# Nanobody mutations against the head-tail adaptor protein

A leucine on one strand of the head-tail adaptor protein was the landmark of this site, with aromatic and aliphatic side chains of the starting nanobody gathered around it. All structures and binding outcomes described here were computed, and none was measured.

Target sequence: MRVLEFSVMGQQIEKRGDFSGLVAGSEQYMTAKFYFDREWAGKVKVAEFRRIDSKIAECFSEKITGNCCIVRTEVLHGKKWYVNVVGLGKDGMKLSTNRVEVKQEE

Starting nanobody: QVQLVESGGGMVQPGGSLRLSCAASGFDIRAFRMSWVRRAPGKGPEWVSYIFTPNGLIIYADSVKGRFTISRDNAKNTLYLQMNSLKPEDTALYYCARYQPSHGGDIEYWGQGTQVTVSS

Numbering ran sequentially along each chain, without an antibody scheme. The leucine, target L88, formed a hydrophobic patch with V44, V46 and V86 beneath the binder's CDR2. Polar and charged target residues, including E48, S61 and K94, completed the site. Each candidate was built from the working design, the best up to that point, and compared with it.

## F52D/G105D

Binder F52 in CDR2 lay against target V46, S61, V86 and L88, while G105 in CDR3 grazed target K94. With both changed to aspartate, predicted affinity decreased sharply, and the starting design was retained. No reliable pose emerged. Placing a carboxylate on the hydrophobic patch was a likely cause, although the two mutations were not separated.

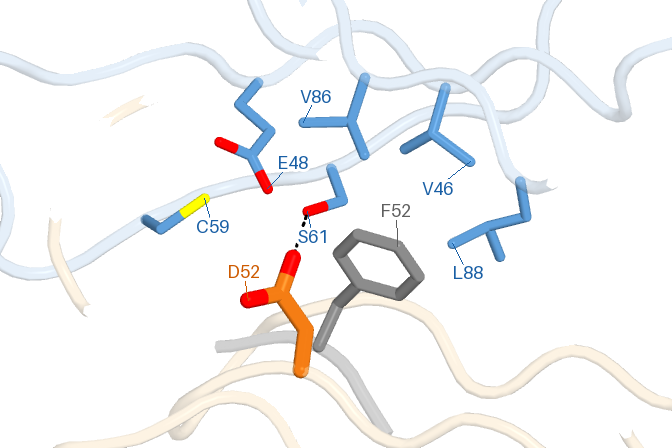
F52D is shown with the old side chain in gray, the new one in orange, and target V46, E48, S61, V86 and L88 in blue. Dashes in these pictures mark polar contacts in a single prediction; the text goes by what most predictions agree on, which may be fewer bonds.

## P54G/L57I

In CDR2, P54 rested on target A57 and C59, and L57 on target V46, S61, E62 and K63. The pair of mutations was predicted to strengthen binding and entered the working design.

Binder I57 kept the leucine's partners, while G54 only brushed target C59 and F60. Binder A31 gained a backbone hydrogen bond to target R50, and binder W47 lost its bond to target G89. Glycine may have let the loop settle more comfortably, but neither mutation could be credited alone.

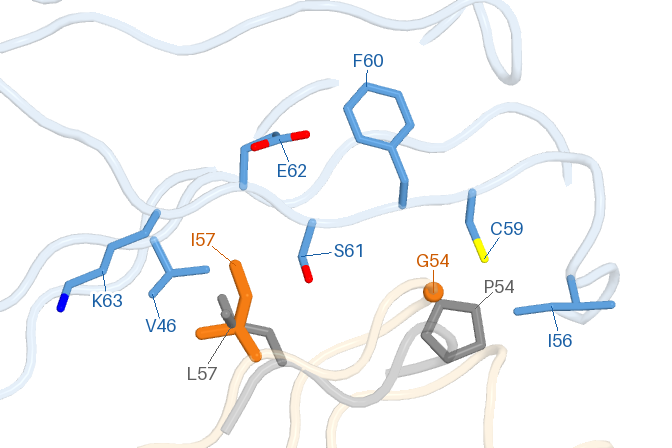
P54G/L57I appears beside target V46, C59, F60, S61, E62 and K63.

## T53E/N55S

Both original binder residues hydrogen-bonded to target S61, T53 through its own backbone. The modelled interaction became much weaker, and the pair was dropped. Without a dependable pose, the cause was uncertain, though a glutamate at binder position 53 could have been crowded or repelled by target E48.

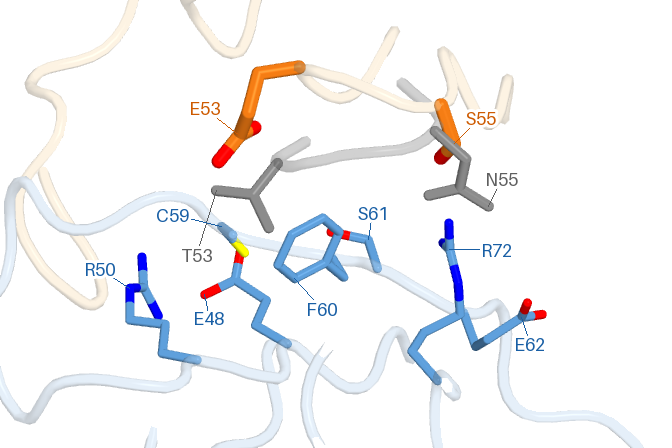
T53E/N55S is drawn with target E48, R50, C59, F60 and S61.

## A31Y/G54F

Aromatic rings replaced binder A31, whose backbone bonded to target R50, and binder G54, which lightly touched target C59 and F60. This candidate was predicted to bind far more weakly and was set aside. It could not be placed on the target with confidence. One or both rings probably needed more room than the loops had.

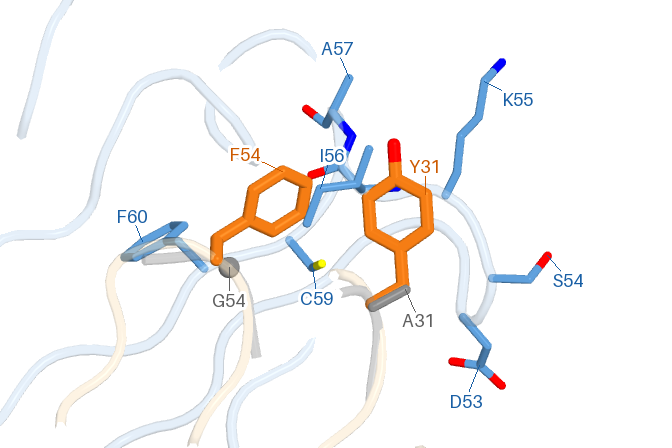
A31Y/G54F is overlaid on the earlier design's pose, near target S54, I56, A57, C59 and F60.

## T53A

Alanine replaced the CDR2 threonine whose backbone hydrogen-bonded to target S61. Predicted affinity increased, and T53A was carried forward. Binder A53 made only glancing contact with target E48, R50, C59, F60 and S61. No new bond explained the gain, but a smaller side chain may have fitted more easily among these neighbours.

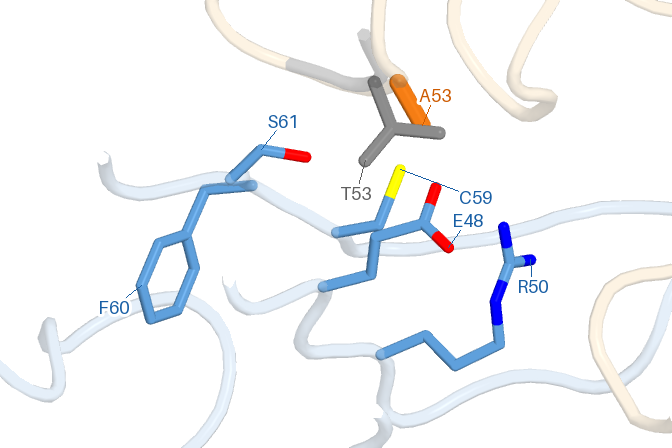
T53A is shown among target E48, R50, C59, F60 and S61.

## Q100E

Binder Q100 in CDR3 had no persistent partner on the target. With glutamate there, the modelled interaction got stronger, and the mutation joined the working design.

E100 also lacked a steady contact. In the binder's framework, however, E46 now met target G92, and W47 lay against target M93 and bonded to its backbone. Added negative charge may have suited a surface bearing target K94 and R99, although no direct contact established this.

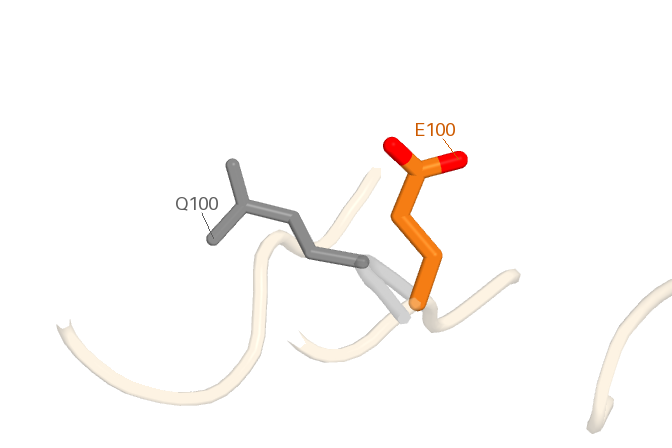
Q100E is shown with no target residue near enough to draw.

## S102T

Binder S102 shared a backbone-to-backbone hydrogen bond with target R99. Threonine left predicted affinity about the same and was not adopted. It skimmed target T97 and N98, and binder E46 lost contact with target G92. The bond to target R99 therefore seemed dispensable.

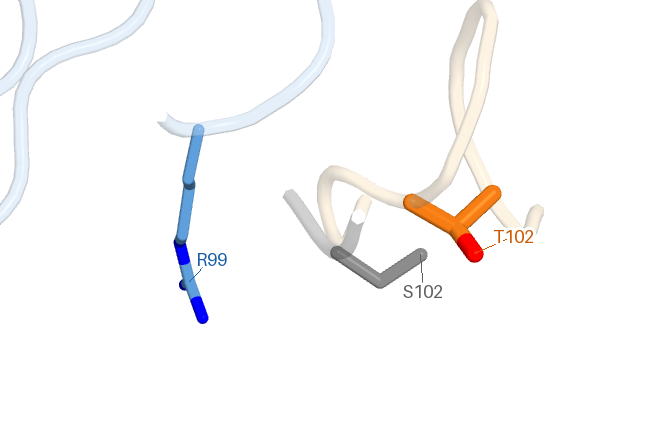
S102T appears with target R99.

## P101Q

The CDR3 proline at position 101 sat against target N84. Changing it to glutamine was predicted to weaken binding, so proline stayed.

Binder Q101 leaned on target R50 instead. The loop gained backbone bonds to target K94 and S96, but binder D106 lost its salt bridge with target K94, and binder S102 its bond to target R99. Proline's rigidity may have held CDR3 in a more favorable arrangement.

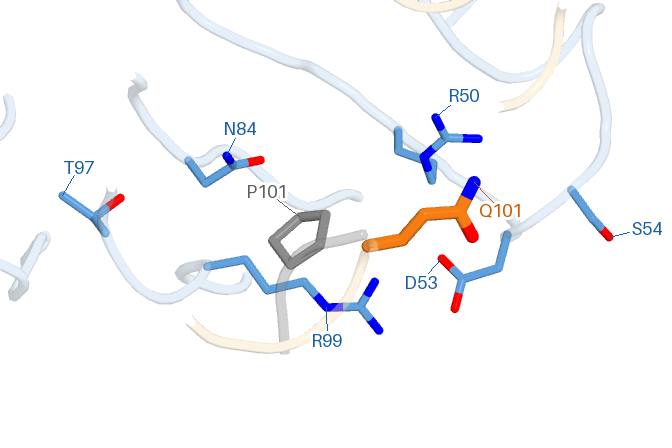
P101Q is drawn with target R50, N84, T97 and R99.

## R30S

Binder R30 in CDR1 rested on target I56. The serine candidate was predicted to bind about as tightly, and the working design stood. S30 still reached target I56, suggesting that this contact needed neither arginine's length nor its charge.

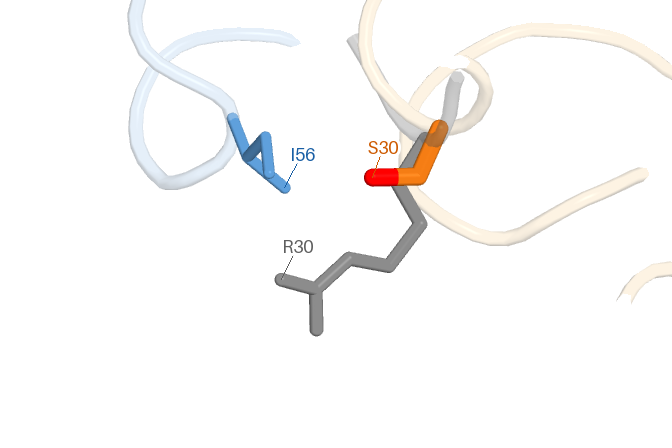
R30S is shown beside target I56.

## Y99P

By this stage, binder Y99 in CDR3 only grazed target K94. Proline made no appreciable difference to the modelled interaction and was not kept. It grazed the same lysine, while binder Y50 gained a hydrogen bond to that residue. Target R99 acquired a salt bridge with binder E100 and lost its bond to binder S102, so the changes may have offset one another.

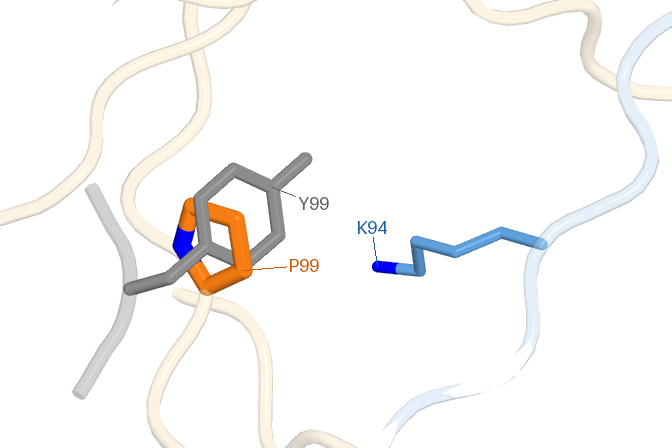
Y99P appears next to target K94.

## F52R

The ring of binder F52 covered target V46, V86 and L88 and also met E48 and S61. Arginine caused a large decrease in predicted affinity and was rejected. No trustworthy pose remained, despite the chance of pairing with target E48. Together with the earlier aspartate candidate, this suggested that the patch needed a nonpolar partner and accepted neither charge.

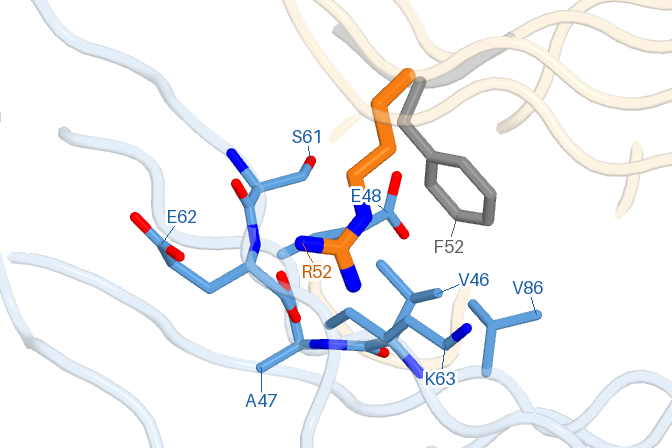
F52R is laid onto the earlier design's pose, with target V46, E48, S61 and V86.

## N55R/E108D

Binder N55 hydrogen-bonded to the backbone of target S61, and binder E108 formed a salt bridge with target K94. The double mutant was predicted to bind much more weakly and went no further.

R55 paired with target E62 but also pressed against the positively charged target R72. The shorter D108 had no steady contact, and binder W47 lost its bonds to target G89 and M93. Charge repulsion and lost polar contacts could both have contributed.

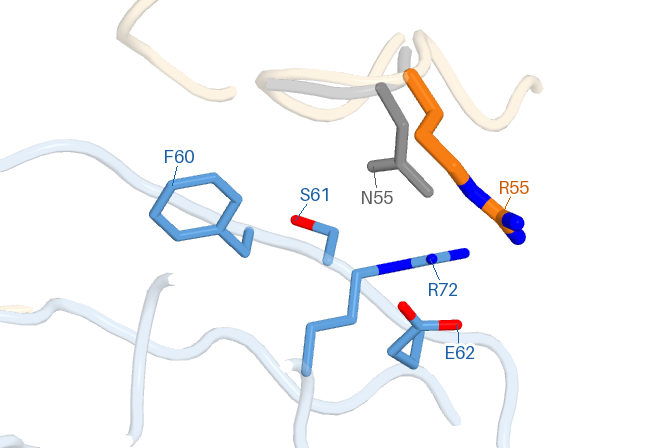
N55R is shown with target F60, S61, E62 and R72.

## D28F

Binder D28 in CDR1 lay against target I56. With phenylalanine, predicted affinity was essentially unchanged, and aspartate remained. The ring found no lasting partner, even with that isoleucine nearby, so the original contact probably contributed little.

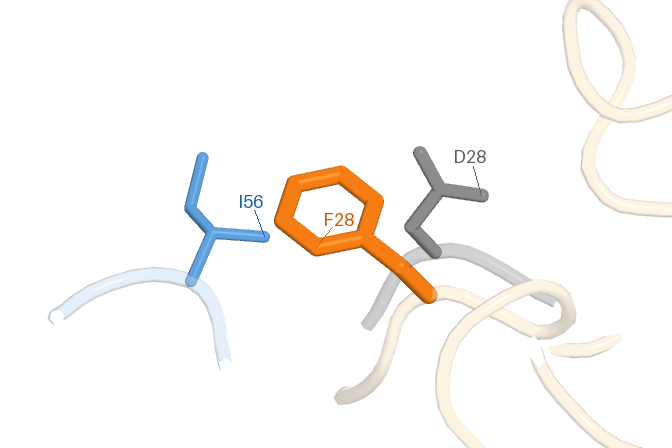
D28F is drawn with target I56.

## P101Q/G105Y

Binder P101 contacted target N84, while binder G105 brushed target T97 and N98. The modelled interaction stayed about as strong after both were mutated, and neither change was adopted.

Q101 now bonded to the backbone of target T97 and rested on N98. Y105 grazed target Q11, which gained a hydrogen bond from the backbone of binder G104. Because P101Q alone had been unfavorable, G105Y appeared to compensate, perhaps by rearranging the loop.

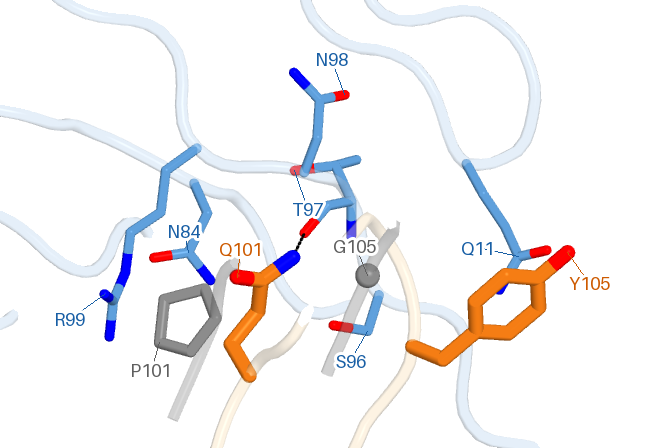
P101Q/G105Y appears with target Q11, N84, T97 and N98.

## A31W

Tryptophan replaced the small CDR1 residue whose backbone bonded to target R50. Predicted affinity decreased, and alanine was retained.

W31 preserved that bond and added contacts with target E58, C59 and F60. However, binder E46 left target G92, and binder W47 lost its bonds to target G89 and M93. The bulky ring may have shifted the nanobody, gaining local contact at the framework's expense.

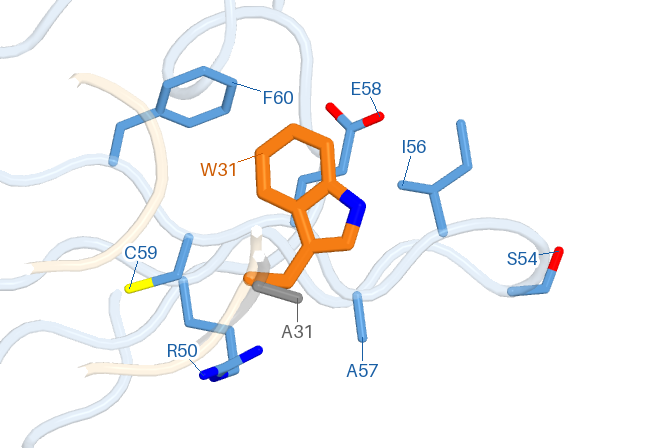
A31W is shown near target R50, E58, C59 and F60.

## R30I

Binder R30, which touched target I56, was changed to isoleucine. Predicted binding held roughly level, leaving the working design as it was. I30 made no stable contact, which supported the view that this part of CDR1 was peripheral.

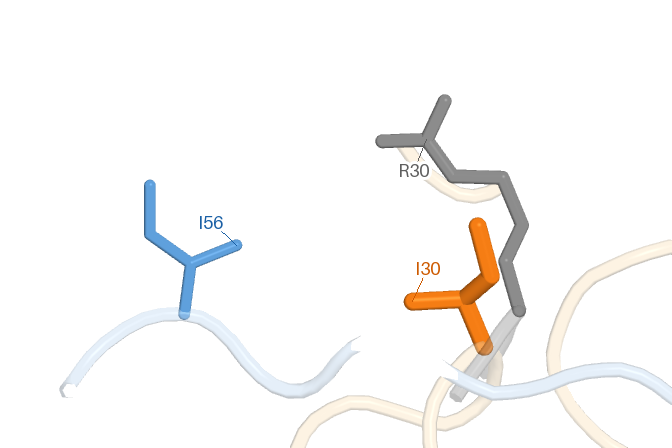
R30I appears with target I56.

## P101K

Lysine took the place of the binder proline that rested on target N84. The modelled interaction got far weaker, and the mutation was discarded. K101 lay against target R50, bringing positive charges together, and framework contacts with target G92 and M93 were lost. Repulsion plausibly explained why lysine cost more than neutral glutamine had.

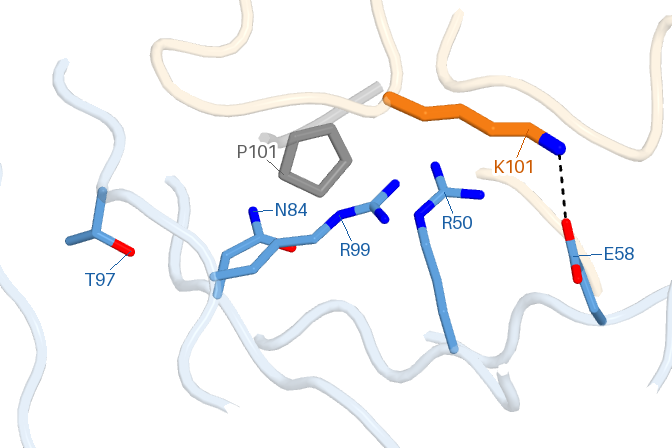
P101K is drawn with target R50, E58, N84, T97 and R99.

## N55S/P101Q

Binder N55 bonded to the backbone of target S61, and binder P101 met target N84. Mutating both was predicted to weaken binding, and the pair was not kept.

S55 bonded to both the backbone and side chain of target S61. Q101 touched target R50 and made a backbone bond to target R99, while binder W47 lost its bonds to target G89 and M93. The decline resembled that of P101Q alone, suggesting that serine was tolerated and that T53E had been the main difficulty in T53E/N55S.

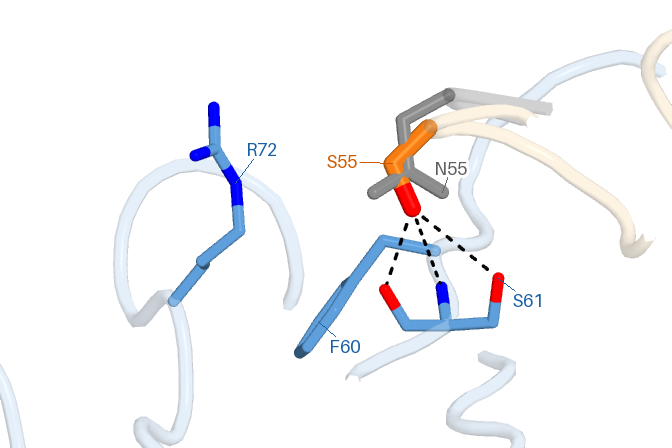
N55S is shown beside target F60, S61 and R72.

## The final design: T53A/P54G/L57I/Q100E

The best design combined P54G/L57I, T53A and Q100E. It was predicted to bind far more tightly than the starting nanobody, with a confidently modelled interface.

Final nanobody: QVQLVESGGGMVQPGGSLRLSCAASGFDIRAFRMSWVRRAPGKGPEWVSYIFAGNGIIIYADSVKGRFTISRDNAKNTLYLQMNSLKPEDTALYYCARYEPSHGGDIEYWGQGTQVTVSS

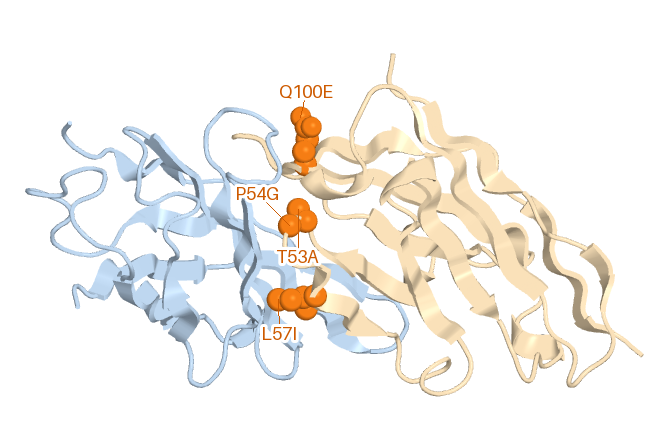
The whole final complex is shown with the target in pale blue, the binder in pale orange and the mutated side chains as orange spheres.

## What this target wanted from a binder

The predictions favored nonpolar cover for target V44, V46, V86 and L88, supplied by binder F52 with W47, Y50 and I59. Beside it, they favored a compact CDR2: alanine at 53, glycine at 54 (introduced together with I57), and a small polar residue at 55 able to bond to target S61.

Charge pairing surrounded this core, with binder R33 meeting target E48, and binder D106 and E108 meeting target K94. In CDR3, glutamate was preferred to glutamine at 100, and no replacement improved on proline at 101. Hydrogen bonds from binder W47 to the backbone of target G89 and M93 were often lost in weaker candidates, though such a loss did not always carry a penalty. Binder positions 28, 30, 99 and 102 accepted the mutations tried without benefit.

The predictions argued against charge at binder position 52, bulk at 31, and positive charge at 101 near target R50. Paired mutations also cast doubt on glutamate at 53, a large ring at 54, arginine at 55 and a shorter acid at 108.